The starting design is an 82-residue minibinder that sets a strand and a helix against an NAD(P)-dependent oxidoreductase from Lysinibacillus.

Target: MNRKLGFIGLGNMGLPMSINLLKANYEVYGFDTNAKAVELFTEAGGIGLESAKDVAKQCDVVMTSLPTPQIVEMVYLSEEGIIHHAKKGALLIDFSTVNPDLNDSLHKEASTLGLRYLGAPVSGGVIGAVNATLTIMVGGDKDDYDSASEIFGIVGKKSII

Starting design: EPLLTITFSSDDPRRIAGAQFYASDAEETLEYALEYFRRGRPVTITSPDGREKTFRRDSDEEYPATAQAIREYVDELLRRLQ

In silico complex, binder last:
């Protein structure tokens, strides 16, 4: 329970998911390009940072909830992307709606840098995010899934695969 | 409340893909999960009572019929569990 959690993307889905992690007494660092979203996140007890890179440097688990696959690729793989700035051995979890091919590509890229990656698209809409009843479609290494199971139980339905 | 589990086989046993879902989430969850099946990954559906069935396709031509069989099987299981 002592892992520092990062949450990048604090929009309609990410903000309520991050708030549920805060309610579970996790320390959560967050970033969104929309300053209003960061403001709402900090009002709920989160720690706002100034960039996705800063979240990656600070946190042991970095979660993302982003609106498009193109933004996911940029946030992960660009020169300022989180795979280049995350702590050694960090766990990366993407809740964005991306197809399995992109998730496989992100897993491969993260693995070459000694990072762990789970693709975890969600279903259930904003209401599901608020009520922590999201269905989570998880793909990745089993050991990484097992290490994240508490997080998945906080943001969605209990998930045992 | 009973949950179904859907998983997607991989040549690497360390790799997993899947979800657990209730009847209320079945349609959306299954349609997303069928993207894995469309890409050639076998699909296993497991019910809480221990029933398990694996679906495979050997060609793209088989996809529409086999995807429909998966949908029908999930519908049947959800009816039985209610």
């Amino acid at each position: 329970m002592n892992r520092k959690l990062g949450f990048i993307g604090l929009g309609n889905m990410g903000l309520p998911m991050s708030i549920n992690l805060l309610k579970a007494n996790y320390e959560v660092y967050g970033f969104d390009t929309n300053a209003k979203a960061v403001e709402l996140f900090t009002e709920a007890g989160g720690i706002g940072l100034e960039s996705a890179k800063d979240v990656a440097k600070q946190c042991d688990v970095v979660m993302t909830s982003l609106p498009t696959p193109q933004i996911v690729e940029m946030v992960y793989l660009s020169e300022e992307g989180i795979i280049h700035h995350a702590k050694k051995g960090a766990l990366l979890i993407d809740f964005s709606t991306v197809n399995p091919d992109l998730n496989d590509s992100l897993h491969k890229e993260a693995s070459t840098l000694g990072l762990r990656y789970l693709g975890a698209p969600v279903s259930g809409g904003v209401i599901g995010a608020v009520n922590a009843t999201l269905t989570i479609m998880v793909g990745g290494d089993k050991d990484d899934y097992d290490s994240a199971s508490e997080i998945f139980g906080i943001v969605g339905k209990k998930s045992i695969i | 409340e009973p949950l179904l589990t859907i998983t997607f086989s991989s040549d690497d046993p360390r790799r997993i893909a899947g979800a657990q879902f209730y009847a209320s989430d079945a349609e959306e969850t299954l349609e997303y999960a069928l993207e894995y099946f469309r890409r050639g990954r076998p699909v296993t559906i497991t019910s809480p009572d221990g029933r398990e069935k694996t679906f495979r396709r050997d060609s793209d031509e088989e996809y529409p019929a086999t995807a429909q069989a998966i949908r029908e099987y999930v519908d049947e299981l959800l009816r039985r569990l209610q």

The binder's second strand pairs with the target's V138 and G140 through backbone hydrogen bonds. Its first helix lies across the target's P100, P121, S123 and T135, with salt bridges flanking the site. All structures and binding effects here are model predictions, and experiments might show something different. Each candidate is compared with the reference, the best design so far.

## Candidate 1

True or false: G18I with D25V weakens predicted binding. True, by a wide margin, and the model cannot place the binder reliably. Isoleucine may crowd the strand where G18 pairs with the target's V138, while valine cannot keep D25's hydrogen bond to the target's T135 or salt bridge to its K157.

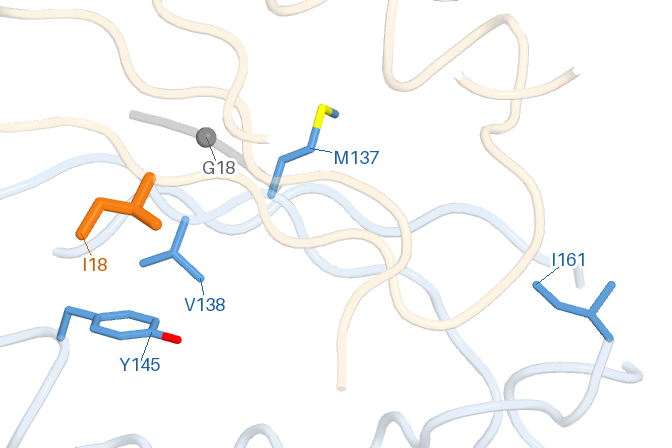
G18I near the target's M137, V138, Y145 and I161, with the old side chain gray, the new one orange and target residues blue. Throughout, dashed lines are the polar contacts of just the one model drawn; the discussion ignores those that don't recur across predictions.

## Candidate 2

Is there any benefit from R14K, I16E, A17M and Y32M? None: predicted binding falls, and the pose is uncertain. I16E puts a charge where isoleucine rests against the target's K142 and Y145. Y32M removes a ring that covers the target's P121 and M137. Either could contribute.

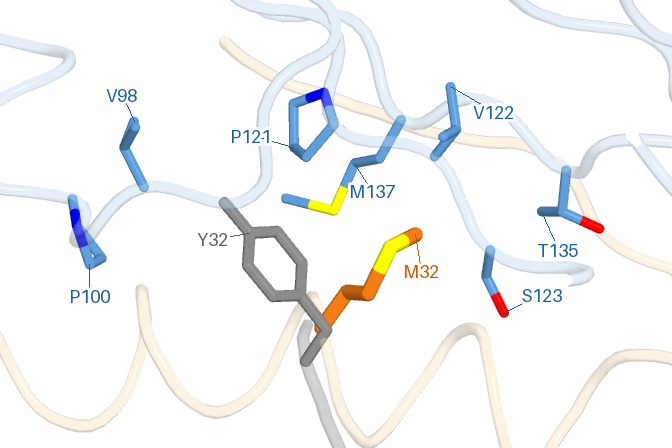
Y32M near the target's V98, P121 and M137.

## Candidate 3

Is R15L with Y32M bad news for binding? Yes, predicted binding suffers, and no dependable pose emerges. Leucine cannot form R15's salt bridges to the target's D104 and D141, and methionine lacks the hydroxyl Y32 offers to the target's V98 backbone.

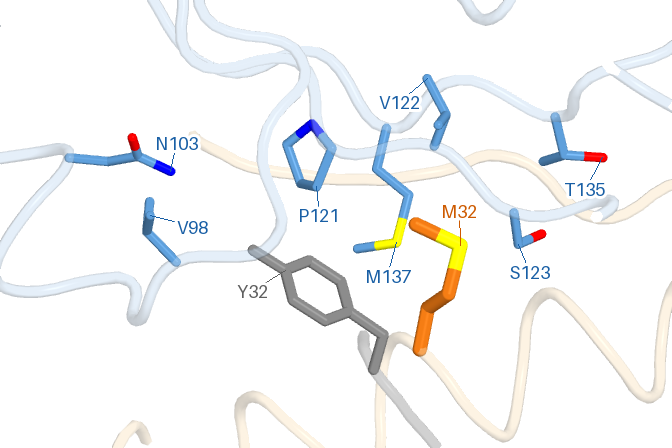
Y32M near the target's V98, N103, P121 and M137.

## Candidate 4

Do L3S, F8M, E28T and Y32Q leave the binder better or worse? Far worse in prediction, with its placement unresolved. Threonine may be too short for E28's hydrogen bond to the target's S123, and Y32's ring is gone again. L3 and F8 have little target contact, though replacing them might disturb the fold.

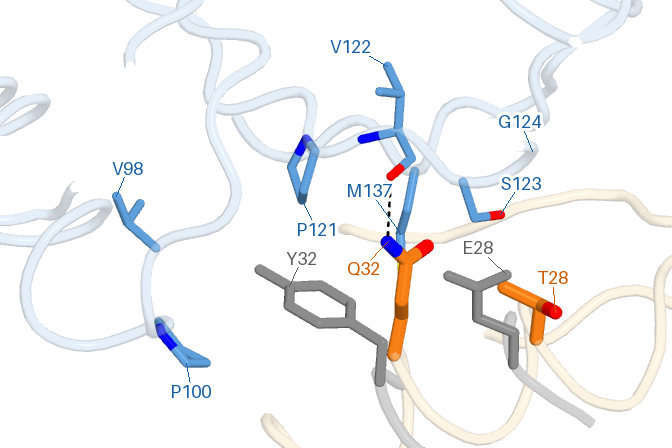
Y32Q and E28T near the target's P121, S123 and M137.

## Candidate 5

Is the variant with T29V and E61D a stronger binder? Yes, it is predicted to be stronger and becomes the reference. Position 29, in the first helix, shifts its contact from the target's T135 to M137, whose nonpolar side chain plausibly suits valine. Position 61 has no lasting target contact, but the two effects cannot be separated.

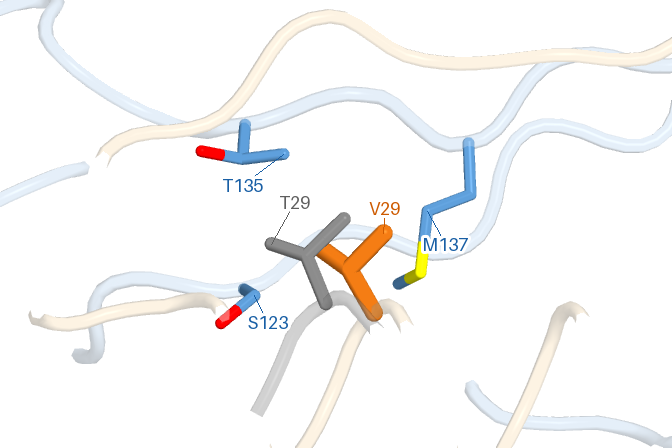
T29V near the target's S123, T135 and M137.

## Candidate 6

True or false: R14N weakens binding. False; predicted binding barely shifts, and the reference stays. This loop position hydrogen-bonds to the target's K142 through the backbone, which asparagine does too. The binder's D25 stops packing against the target's T135, at no evident cost.

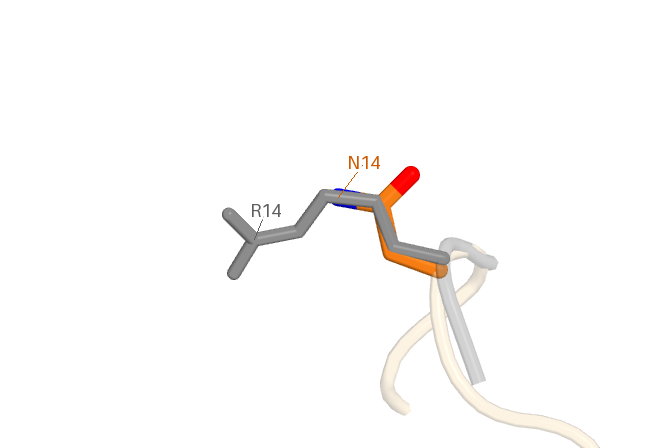
R14N, with no target residue close enough to draw.

## Candidate 7

Is anything gained from R14D, R15S, Y22D and V29Q? No, the set is a large predicted liability and leaves the pose in doubt. Serine cannot reproduce R15's salt bridges, and glutamine brings a polar group to V29's contact with the target's M137. No single replacement can be blamed.

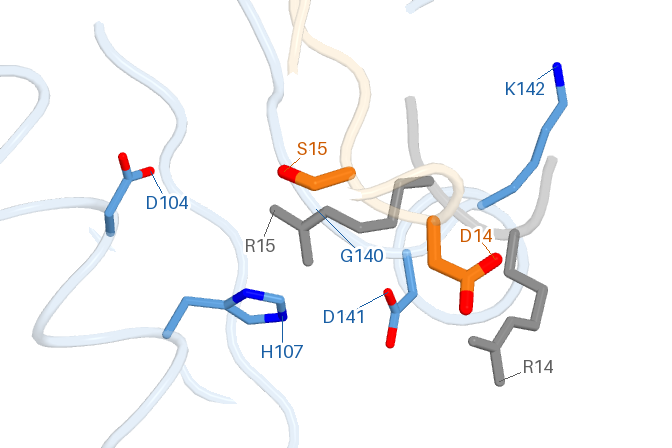
R15S and R14D near the target's D104, H107, D141 and K142.

## Candidate 8

Does I45V spell trouble? No, predicted binding rises, and this becomes the reference. Neither residue at this third-strand position makes steady contact with the target, so the contacts do not explain the gain.

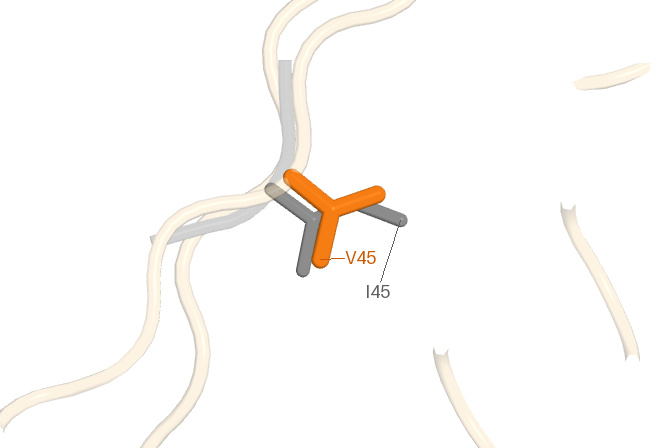
I45V, with no target residue near enough to show.

## Candidate 9

Does E35H leave binding better or worse? Worse, the model predicts. Histidine keeps this helix position against the target's P100 and also reaches its N99. The contacts offer no clear reason for the loss, but touching more of the target is evidently not enough.

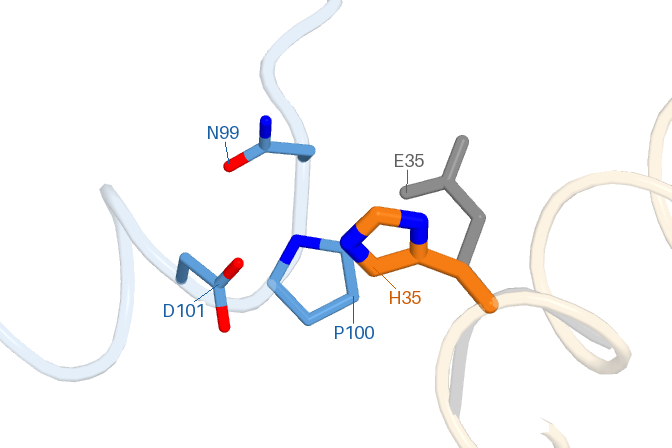
E35H near the target's N99, P100 and D101.

## Candidate 10

Do R14N, A17H, Y22D and E35Q make a stronger binder? Yes, in prediction, and all four enter the reference. D22 turns tyrosine's packing against the target's K157 into a salt bridge, and H17 rests on the target's G139, which alanine only grazes. Q35 stays on the target's P100 and removes a negative charge near its D101. N14 keeps its backbone bond, while Y32 loses a hydrogen bond to the target's N103. R14N alone is neutral, so the gain probably involves the other replacements.

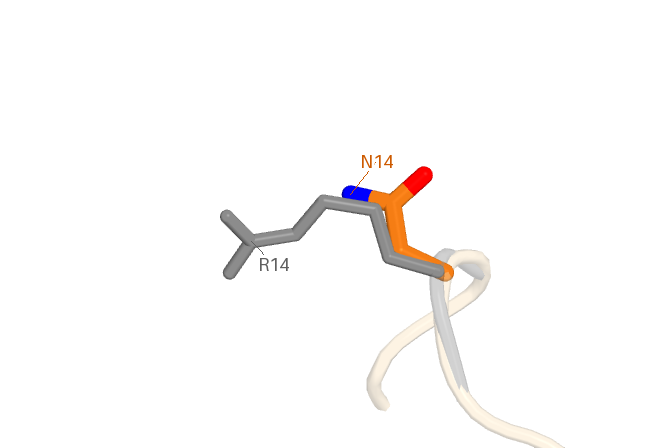
R14N, with no target residue within drawing range.

## Candidate 11

True or false: R15K, Q20N, D25L and E28I weaken binding. True, predicted binding drops sharply, with no trustworthy pose. Leucine and isoleucine cannot supply the side-chain hydrogen bonds that D25 and E28 make to the target's T135 and S123. The shorter K15 and N20 may also struggle to reach the target's H107 and I160 backbone, respectively.

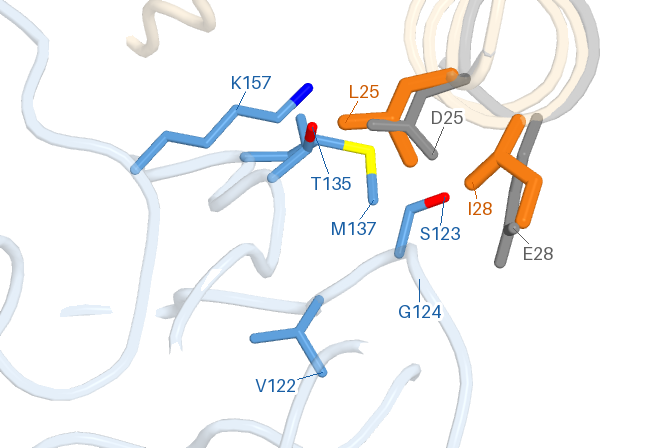
D25L and E28I, laid onto the earlier design's pose, near the target's S123, T135 and K157.

## Candidate 12

Does I16L bring any benefit? No, it is a predicted liability. Leucine keeps the backbone bond to the target's G140 and the packing on its K142 and Y145, even adding I161. The contacts show no loss, but isoleucine's branching next to the backbone may suit the strand better.

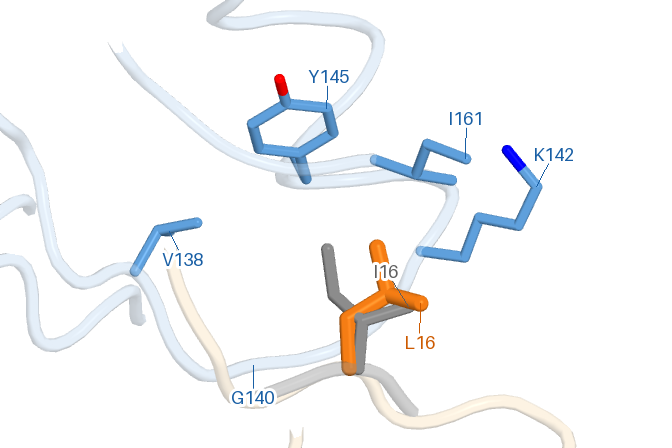
I16L near the target's G140, K142, Y145 and I161.

## Candidate 13

Are L3K, I16F, G18A and R39S bad news? Yes, predicted binding suffers badly, and the binder's position is unclear. Both strand replacements add bulk where the backbones pair. Serine also gives up R39's salt bridges to the target's D101 and D104.

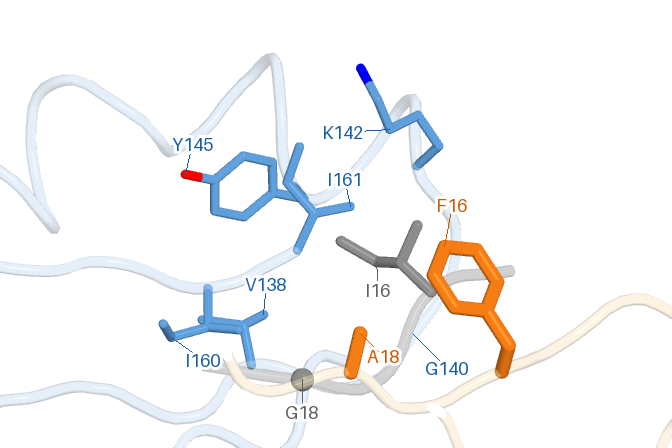
I16F and G18A near the target's V138, G140 and Y145.

## Candidate 14

Is binding better or worse with R15N and Y36K? Far worse by prediction, with no settled pose. Asparagine lacks the charge for R15's salt bridge to the target's D141. Lysine removes Y36's ring from the target's P100, and aromatic rings generally pack well on proline.

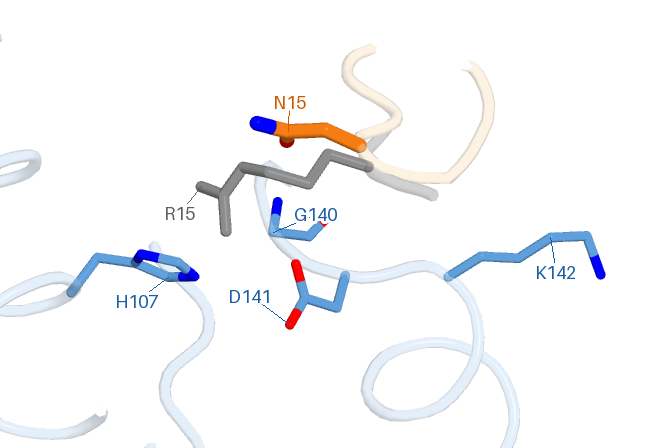
R15N near the target's H107, G140 and D141.

## Candidate 15

Do N14M, I16Y, G18K and Y36L give a stronger binder? No, it is predicted to be much weaker and cannot be positioned with confidence. Tyrosine and lysine may crowd the strand pairing at the target's G140 and V138, while the target's P100 again loses its aromatic partner.

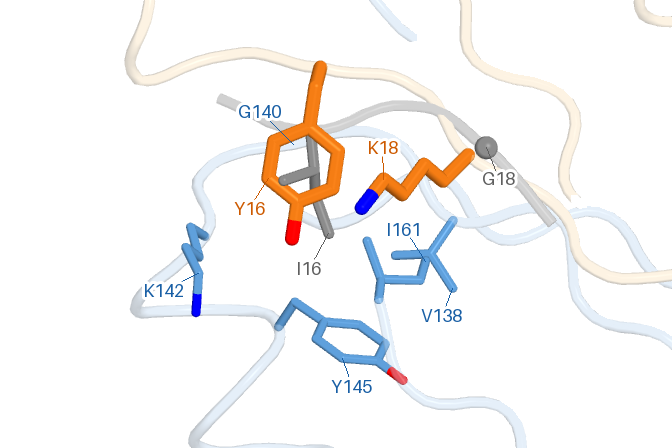
I16Y and G18K near the target's V138, G140 and Y145.

## Candidate 16

True or false: R39E weakens predicted binding. True. Glutamate still touches the target's P100, but the salt bridges to its D101 and D104 give way to like charges meeting at D101, the likely cause. Elsewhere, the binder's D22 trades the target's K157 for K158, which L3 and D25 also contact, and R15 packs less against the target's D141.

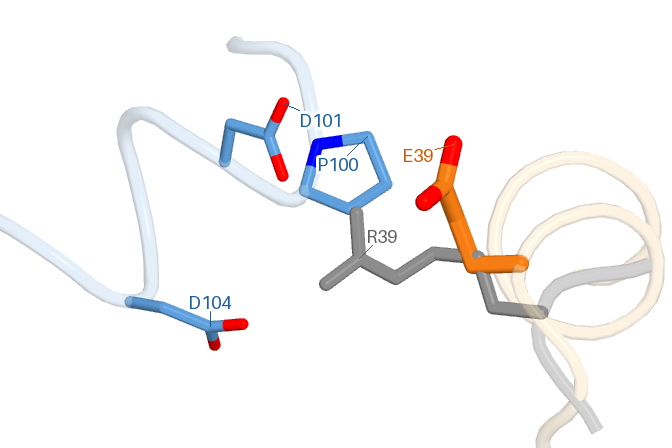
R39E near the target's P100, D101 and D104.

## Candidate 17

Is there any benefit from R15M, D25G, E28Q and Q35L? None; predicted binding declines. M15 packs against the target's H107, Y117, G139 and G140 but loses arginine's salt bridge and hydrogen bond. G25 gives up its polar links to the target's T135 and K157, Q28 touches the target's S123 without a hydrogen bond, and L35 stays on its P100. The binder's N14 and I16 also lose contact with the target's K142. New hydrogen bonds from the binder's S10 and D12 apparently do not compensate.

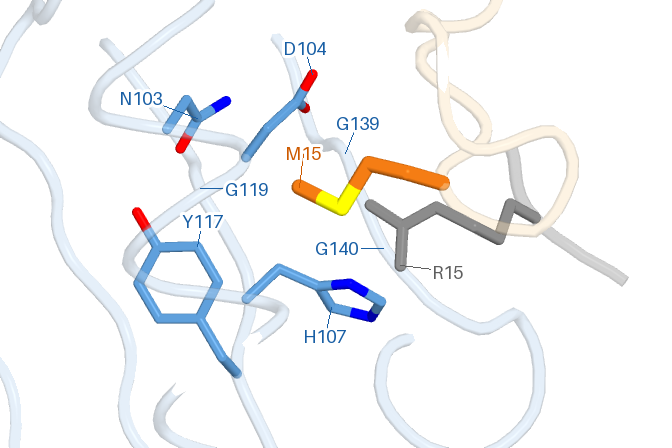
R15M, with the old binder laid onto the new pose, near the target's H107, Y117, G139 and G140.

## What the target wants

Candidate 10 is the best design overall, carrying R14N, A17H, Y22D, T29V, E35Q, I45V and E61D. Its predicted binding is far better than the starting design's, and its interface is modelled with confidence.

Final design: EPLLTITFSSDDPNRIHGAQFDASDAEEVLEYALQYFRRGRPVTVTSPDGREKTFRRDSDDEYPATAQAIREYVDELLRRLQ

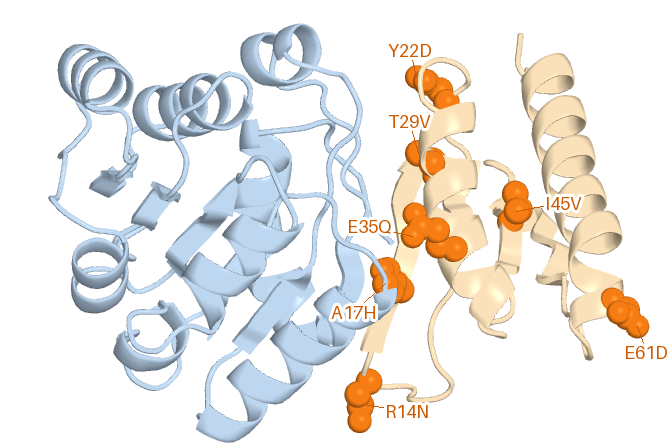
The final complex, with the target pale blue, the binder pale orange and side chains that differ from the start as orange spheres.

The predictions favor a binder strand paired with the target's V138 and G140, with isoleucine at 16 and glycine at 18. They favor complementary charges around it: binder R15 by the target's D141, R39 by its D101 and D104, and D22 and D25 by its K157. Binder Q20 and E28 supply hydrogen bonds to the target's I160 backbone and S123. Along the helix, nonpolar V29 and aromatic Y32 and Y36 cover the target's M137, P121 and P100. Position 14 accepts arginine or asparagine.

Single replacements argue most directly against leucine at 16, histidine at 35 and glutamate at 39, and for valine at 45. The other preferences rest on contacts and grouped replacements, so they are less certain. These suggest avoiding bulk at 16 and 18, loss of the helix's tyrosines, and nonpolar side chains in place of R15, D25 or E28.